The target is the PARP catalytic domain-containing protein of Vitrella brassicaformis, given here as a sequence that may be just one domain of it. The binder is a helical miniprotein of 88 residues.

Target sequence: MLQTRGCRVPGCKTKHRRHYCRLCGDEDSDHWASECTHPGSFTLYHQTDLPSGQAIASGRNMKRGTGGIVGGGIYFAASEQITMGKAHHRGCMIEARVYLGNILQVSALWPGQYTFDSLTGSGYDSVHVIGMPTGDEYIVYSQEQVRLRKIRDMATGREIPINHK

Starting binder: MSKEELIKILEKIAASPAFSIIYGGDGMTEKTAKLIAKFSEKYPKEWERVMQVFKEEWKKQMNKKVSDKEIKEQQKLLDKALEKLIKL

The site consists mostly of target loops, around T66 to G71, A108 to Q113 and M132 to T134, along with a helical stretch ending at K86 and the loop that follows through H88. All structures and binding outcomes here are computational estimates, and none has been measured. Each design is compared with the parent sequence, the best one found up to that point.

What happens with D26S, in the binder loop after helix 2? Predicted affinity decreases. The aspartate hydrogen-bonds to the backbone of target H88, whereas the serine only grazes K86 and H88. Binder M62 gains a contact with target M84, but that apparently does not make up for the missing bond.

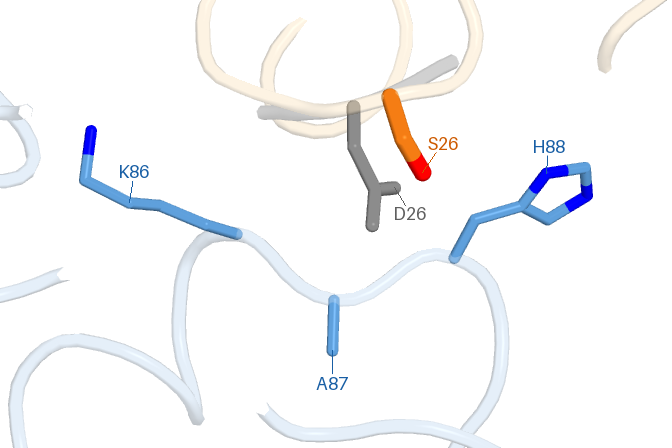
D26S beside target K86, A87 and H88, with the old side chain in gray, the new one in orange and target residues in blue. These views use one predicted model apiece and draw its polar contacts as dashes; the text goes by what most predictions agree on, which may be fewer bonds.

How does G24T, at the end of helix 2, fare? Computed binding goes down sharply. The glycine's backbone hydrogen-bonds to target K86 and T134, and with threonine the binder has no reliable modelled placement. A branched side chain probably cannot fit where the main chain comes so close to the target.

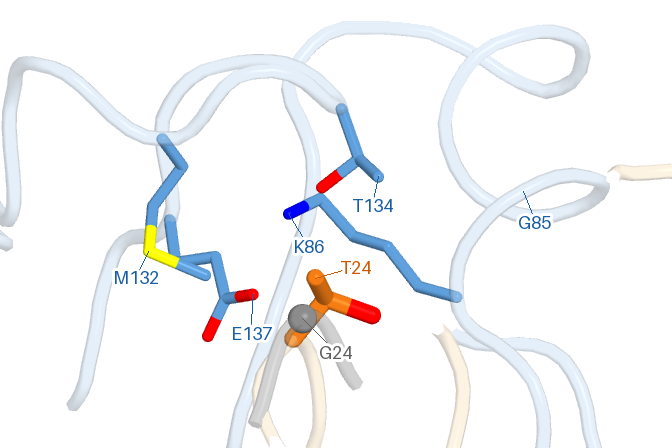
G24T with target G85, K86, M132, T134 and E137.

What about W58F, in helix 4? This is a better predicted binder, and it becomes the parent sequence. Phenylalanine gives up the tryptophan's hydrogen bond to the backbone of target P133 but still rests against P133 and T134, suggesting that the bond is dispensable. Elsewhere, binder I21 and D26 gain contacts with target K86 and A87, respectively, while binder M28 loses its backbone bond to G68 and its contact with I69, and binder A37 leaves G112. The smaller ring may let the binder settle differently.

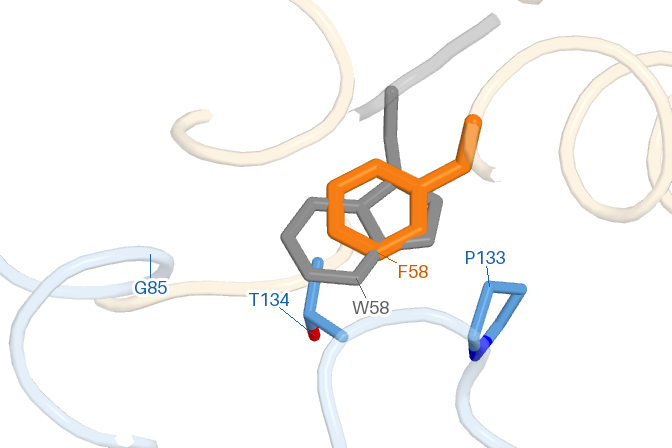
W58F with target G85, P133 and T134.

Now take Y23W/F58M, in helices 2 and 4: what follows? Predicted affinity decreases steeply. In the parent sequence, Y23 lies against target I69 and M132 and hydrogen-bonds to the backbone of A108, while F58 covers P133 and T134. The new design yields no trustworthy complex. Tryptophan is bulkier and lacks the hydroxyl, and methionine lacks the flat ring, so either swap could be responsible.

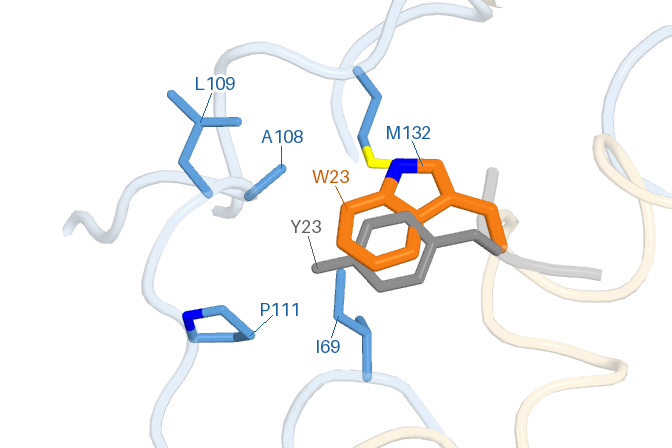
Y23W with target I69, A108, L109, P111 and M132.

Where does D26A/F54N/D68Q lead? To a much poorer predicted binder, with no dependable bound arrangement. Alanine cannot make the side-chain bond from D26 to the backbone of target H88, and asparagine puts a polar group where F54 meets P133 and T134. Binder D68, in helix 5, only skims H88 by this stage. The first two swaps look the likelier causes, but their effects cannot be separated.

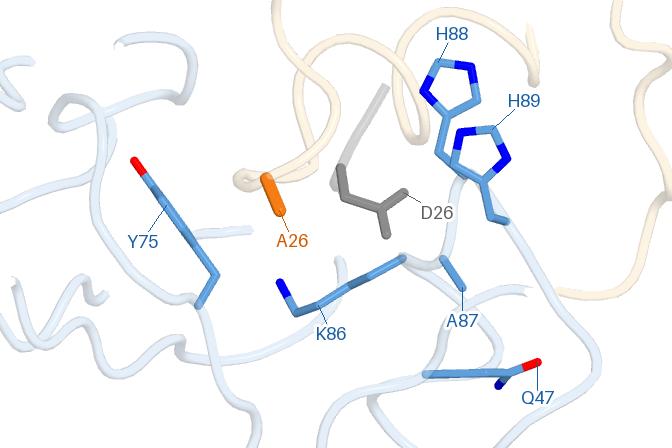
D26A with target Q47, Y75 and K86 to H89.

Does E30D, in helix 3, make a difference? Computed binding stays about level, and the parent sequence is kept. Glutamate leans on target T66, while the shorter aspartate keeps the charge and just brushes T66 and G67. That packing seems to contribute little.

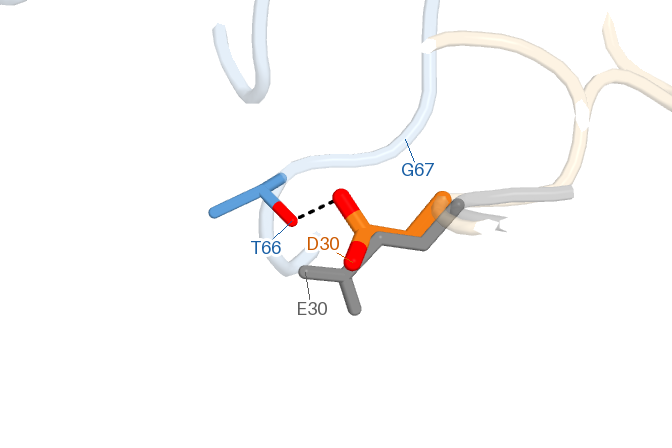
E30D with target T66 and G67.

And E30Y, at the same position? Predicted affinity decreases. Tyrosine makes only glancing contact with target T66, G67 and T115. Since aspartate also loosens the T66 contact at no evident cost, the loss of charge or the added bulk is a more plausible explanation.

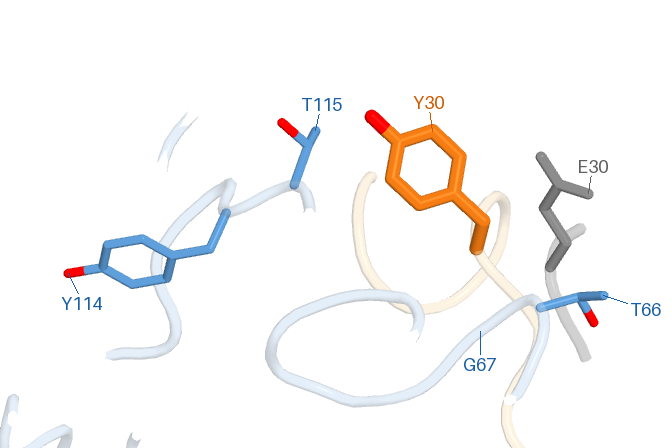
E30Y with target T66, G67, Y114 and T115.

What comes of E48A/F54A, both in helix 4? Computed binding goes down a long way. E48 only skirts target L109 and W110, and alanine still skirts L109. At position 54, alanine keeps the contact with P133 but cannot reach T134. Binder G24 also loses its bonds to target K86 and T134, and D26 its backbone bond to K86, despite new contacts from Y23 and G25. The missing ring may unseat this region, though F54A is not tested alone.

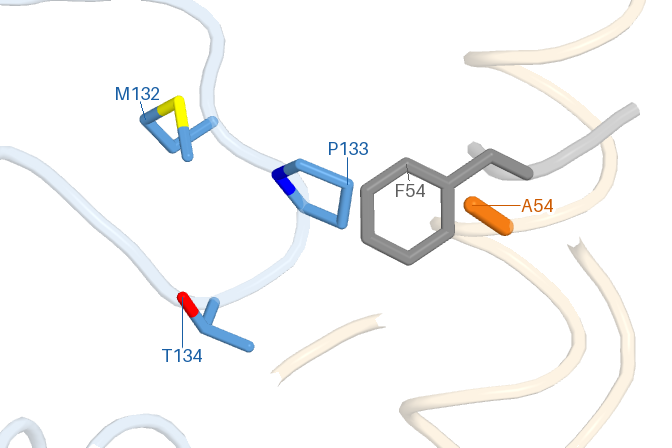
F54A with target M132, P133 and T134.

How does D26S/A33R/S40A compare? Predicted affinity increases, and all three swaps pass into the parent sequence. Like the aspartate, S26 pairs its backbone with target K86 and bonds to the backbone of H88, and it adds another bond to the K86 backbone. In helix 3, the long R33 reaches target I69 where alanine merely grazed G68, and the nonpolar A40 sits on P111 where serine grazed W110. Binder M28 regains its hold on G68 and I69. D26S alone lowered computed binding in the starting design, so its effect may depend on the surrounding sequence, and no single swap can claim this gain.

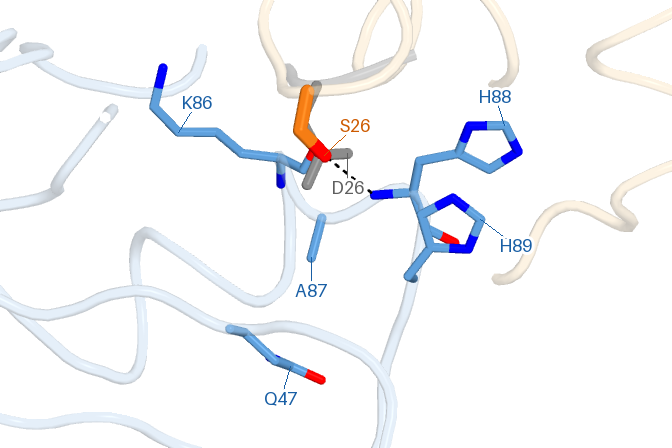
D26S with target Q47 and K86 to H89.

What does N63S do, in the loop after helix 4? Predicted affinity is essentially unchanged, so the swap is not kept. Asparagine lightly touches target Q81, M84 and G85, and serine makes no lasting contact. There appears to be little to lose here.

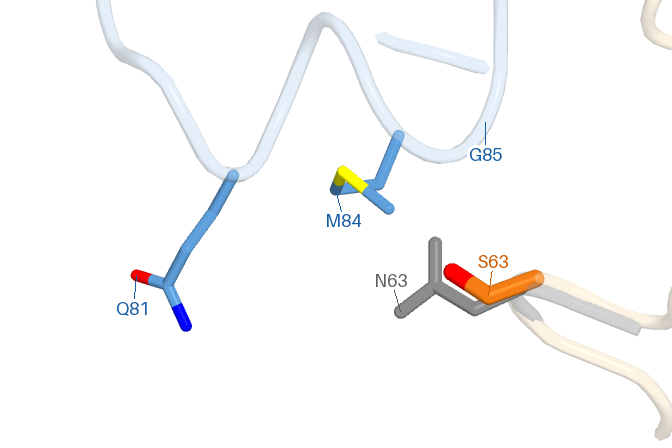
N63S with target Q81, M84 and G85.

What if the binder takes S26T? Computed binding holds roughly steady, and serine stays. Threonine also has a hydroxyl and makes the same bonds to the backbone of target K86 and H88. Its extra methyl group seems tolerated, although binder I71 slips off H88.

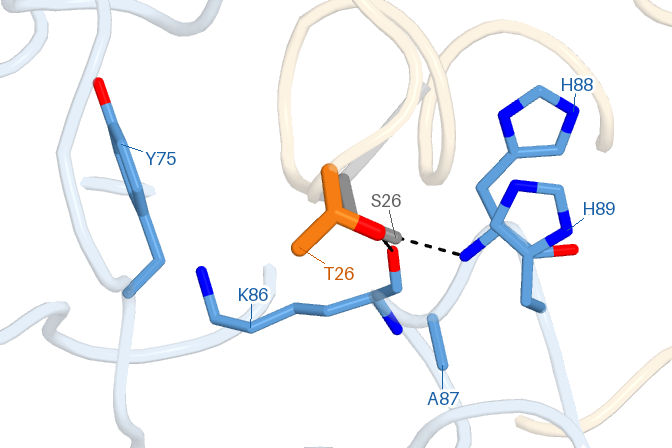
S26T with target Y75 and K86 to H89.

Consider Y23L/N63D: how does it turn out? It is a poorer predicted binder. Leucine keeps the contact with target M132 but loses the tyrosine's contacts with I69 and P111 and its bond to the A108 backbone. D63, like serine before it, has no stable partner. The backbone bonds from binder G24 and S26 to target K86 and from G24 to T134 vanish, while new contacts form at binder G25, S26 and W47. The neutral N63S result points toward Y23L, though aspartate's charge could also matter.

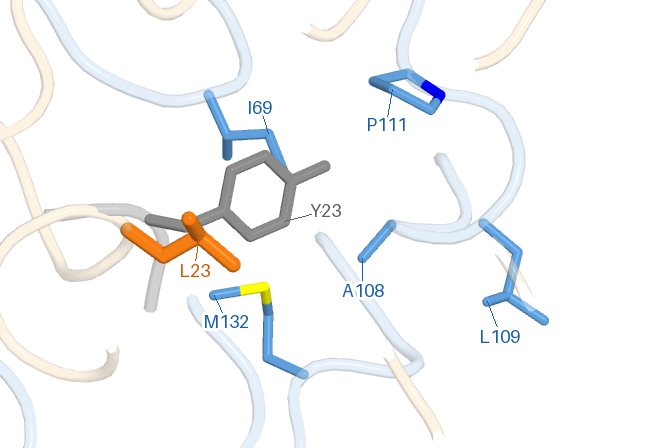
Y23L with target I69, A108, L109, P111 and M132.

What is the effect of M28H/W47I/F58Y? Predicted affinity decreases greatly. In the loop, H28 preserves methionine's contacts with target G68 and I69. In helix 4, I47 still touches L109 but lacks the tryptophan's bond to that residue's backbone and its contact with P111, while Y58 adds G85 to P133 and T134. Binder E30 and R33 gain contacts, but Y23 leaves target P111, and the backbone bonds from G24 to T134 and from S26 to K86 break. Losing the large tryptophan ring is one possible cause, and the added hydroxyl at 58 is another.

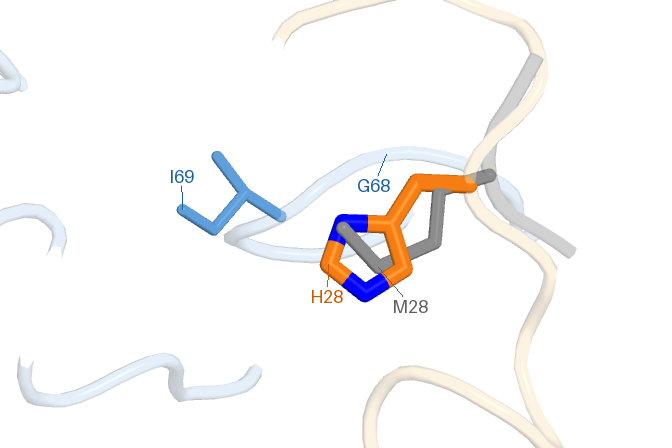
M28H with target G68 and I69.

What about K59E/K65E, in helix 4 and the loop beyond it? Computed binding goes up, and this becomes the parent sequence. Neither glutamate has a persistent target contact, and of the lysines only K65 brushes the target, at R90. Elsewhere, binder R33 now lies against target Q113 and hydrogen-bonds to it and to the G112 backbone. Reversing the charge near R90 might ease repulsion, but contacts at the swapped positions do not explain the gain.

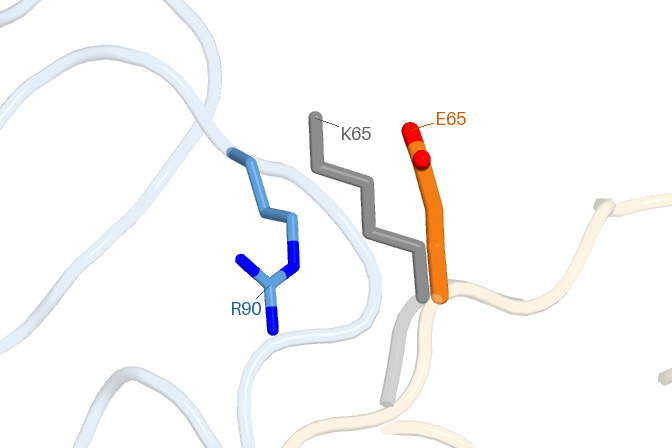
K65E with target R90.

And what does G25A do, in the loop after helix 2? It gives a far poorer predicted binder. Glycine is in slight contact with target K86 and E137, and alanine with G68 and K86. The larger change is next door, where binder G24 loses its backbone bonds to K86 and T134, and S26 loses its backbone pairing with K86. This turn probably needs a shape that glycine adopts much more easily than alanine.

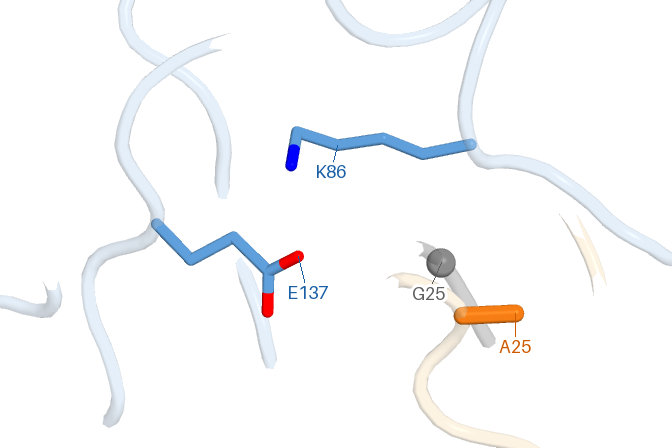
G25A with target K86 and E137.

The best design overall is therefore the one reached with K59E/K65E, which also carries W58F and D26S/A33R/S40A. It is a far better predicted binder than the start, and its interface is modelled with confidence.

Final binder: MSKEELIKILEKIAASPAFSIIYGGSGMTEKTRKLIAKFAEKYPKEWERVMQVFKEEFEKQMNKEVSDKEIKEQQKLLDKALEKLIKL

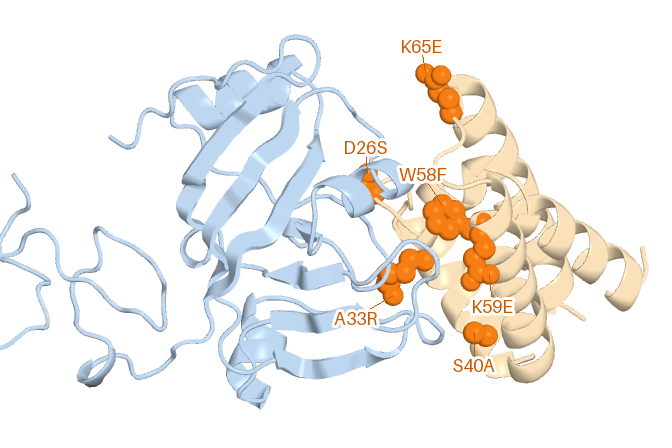
The whole final complex, with the target in pale blue, the binder in pale orange and side chains that differ from the start as orange spheres.

So what does this target want from a binder? The predictions favor glycines at binder positions 24 and 25, in a turn that hydrogen-bonds to target K86 and T134, followed in the later designs by serine or threonine at 26 to bond with the backbone of K86 and H88. They favor Y23 reaching the A108 backbone among I69, P111 and M132, and phenylalanines at 54 and 58 over P133 and T134. The best design also keeps M28 on G68 and I69 and W47 at L109, and has R33 engaging G112 and Q113. R33, A40, E59 and E65 are supported only as parts of combined swaps.

Position 30 accepts either acidic residue, and 63 accepts serine. The predictions argue against adding a side chain at 24 or 25 or placing tyrosine at 30 and, less certainly, against replacing the rings of Y23, W47 and F54.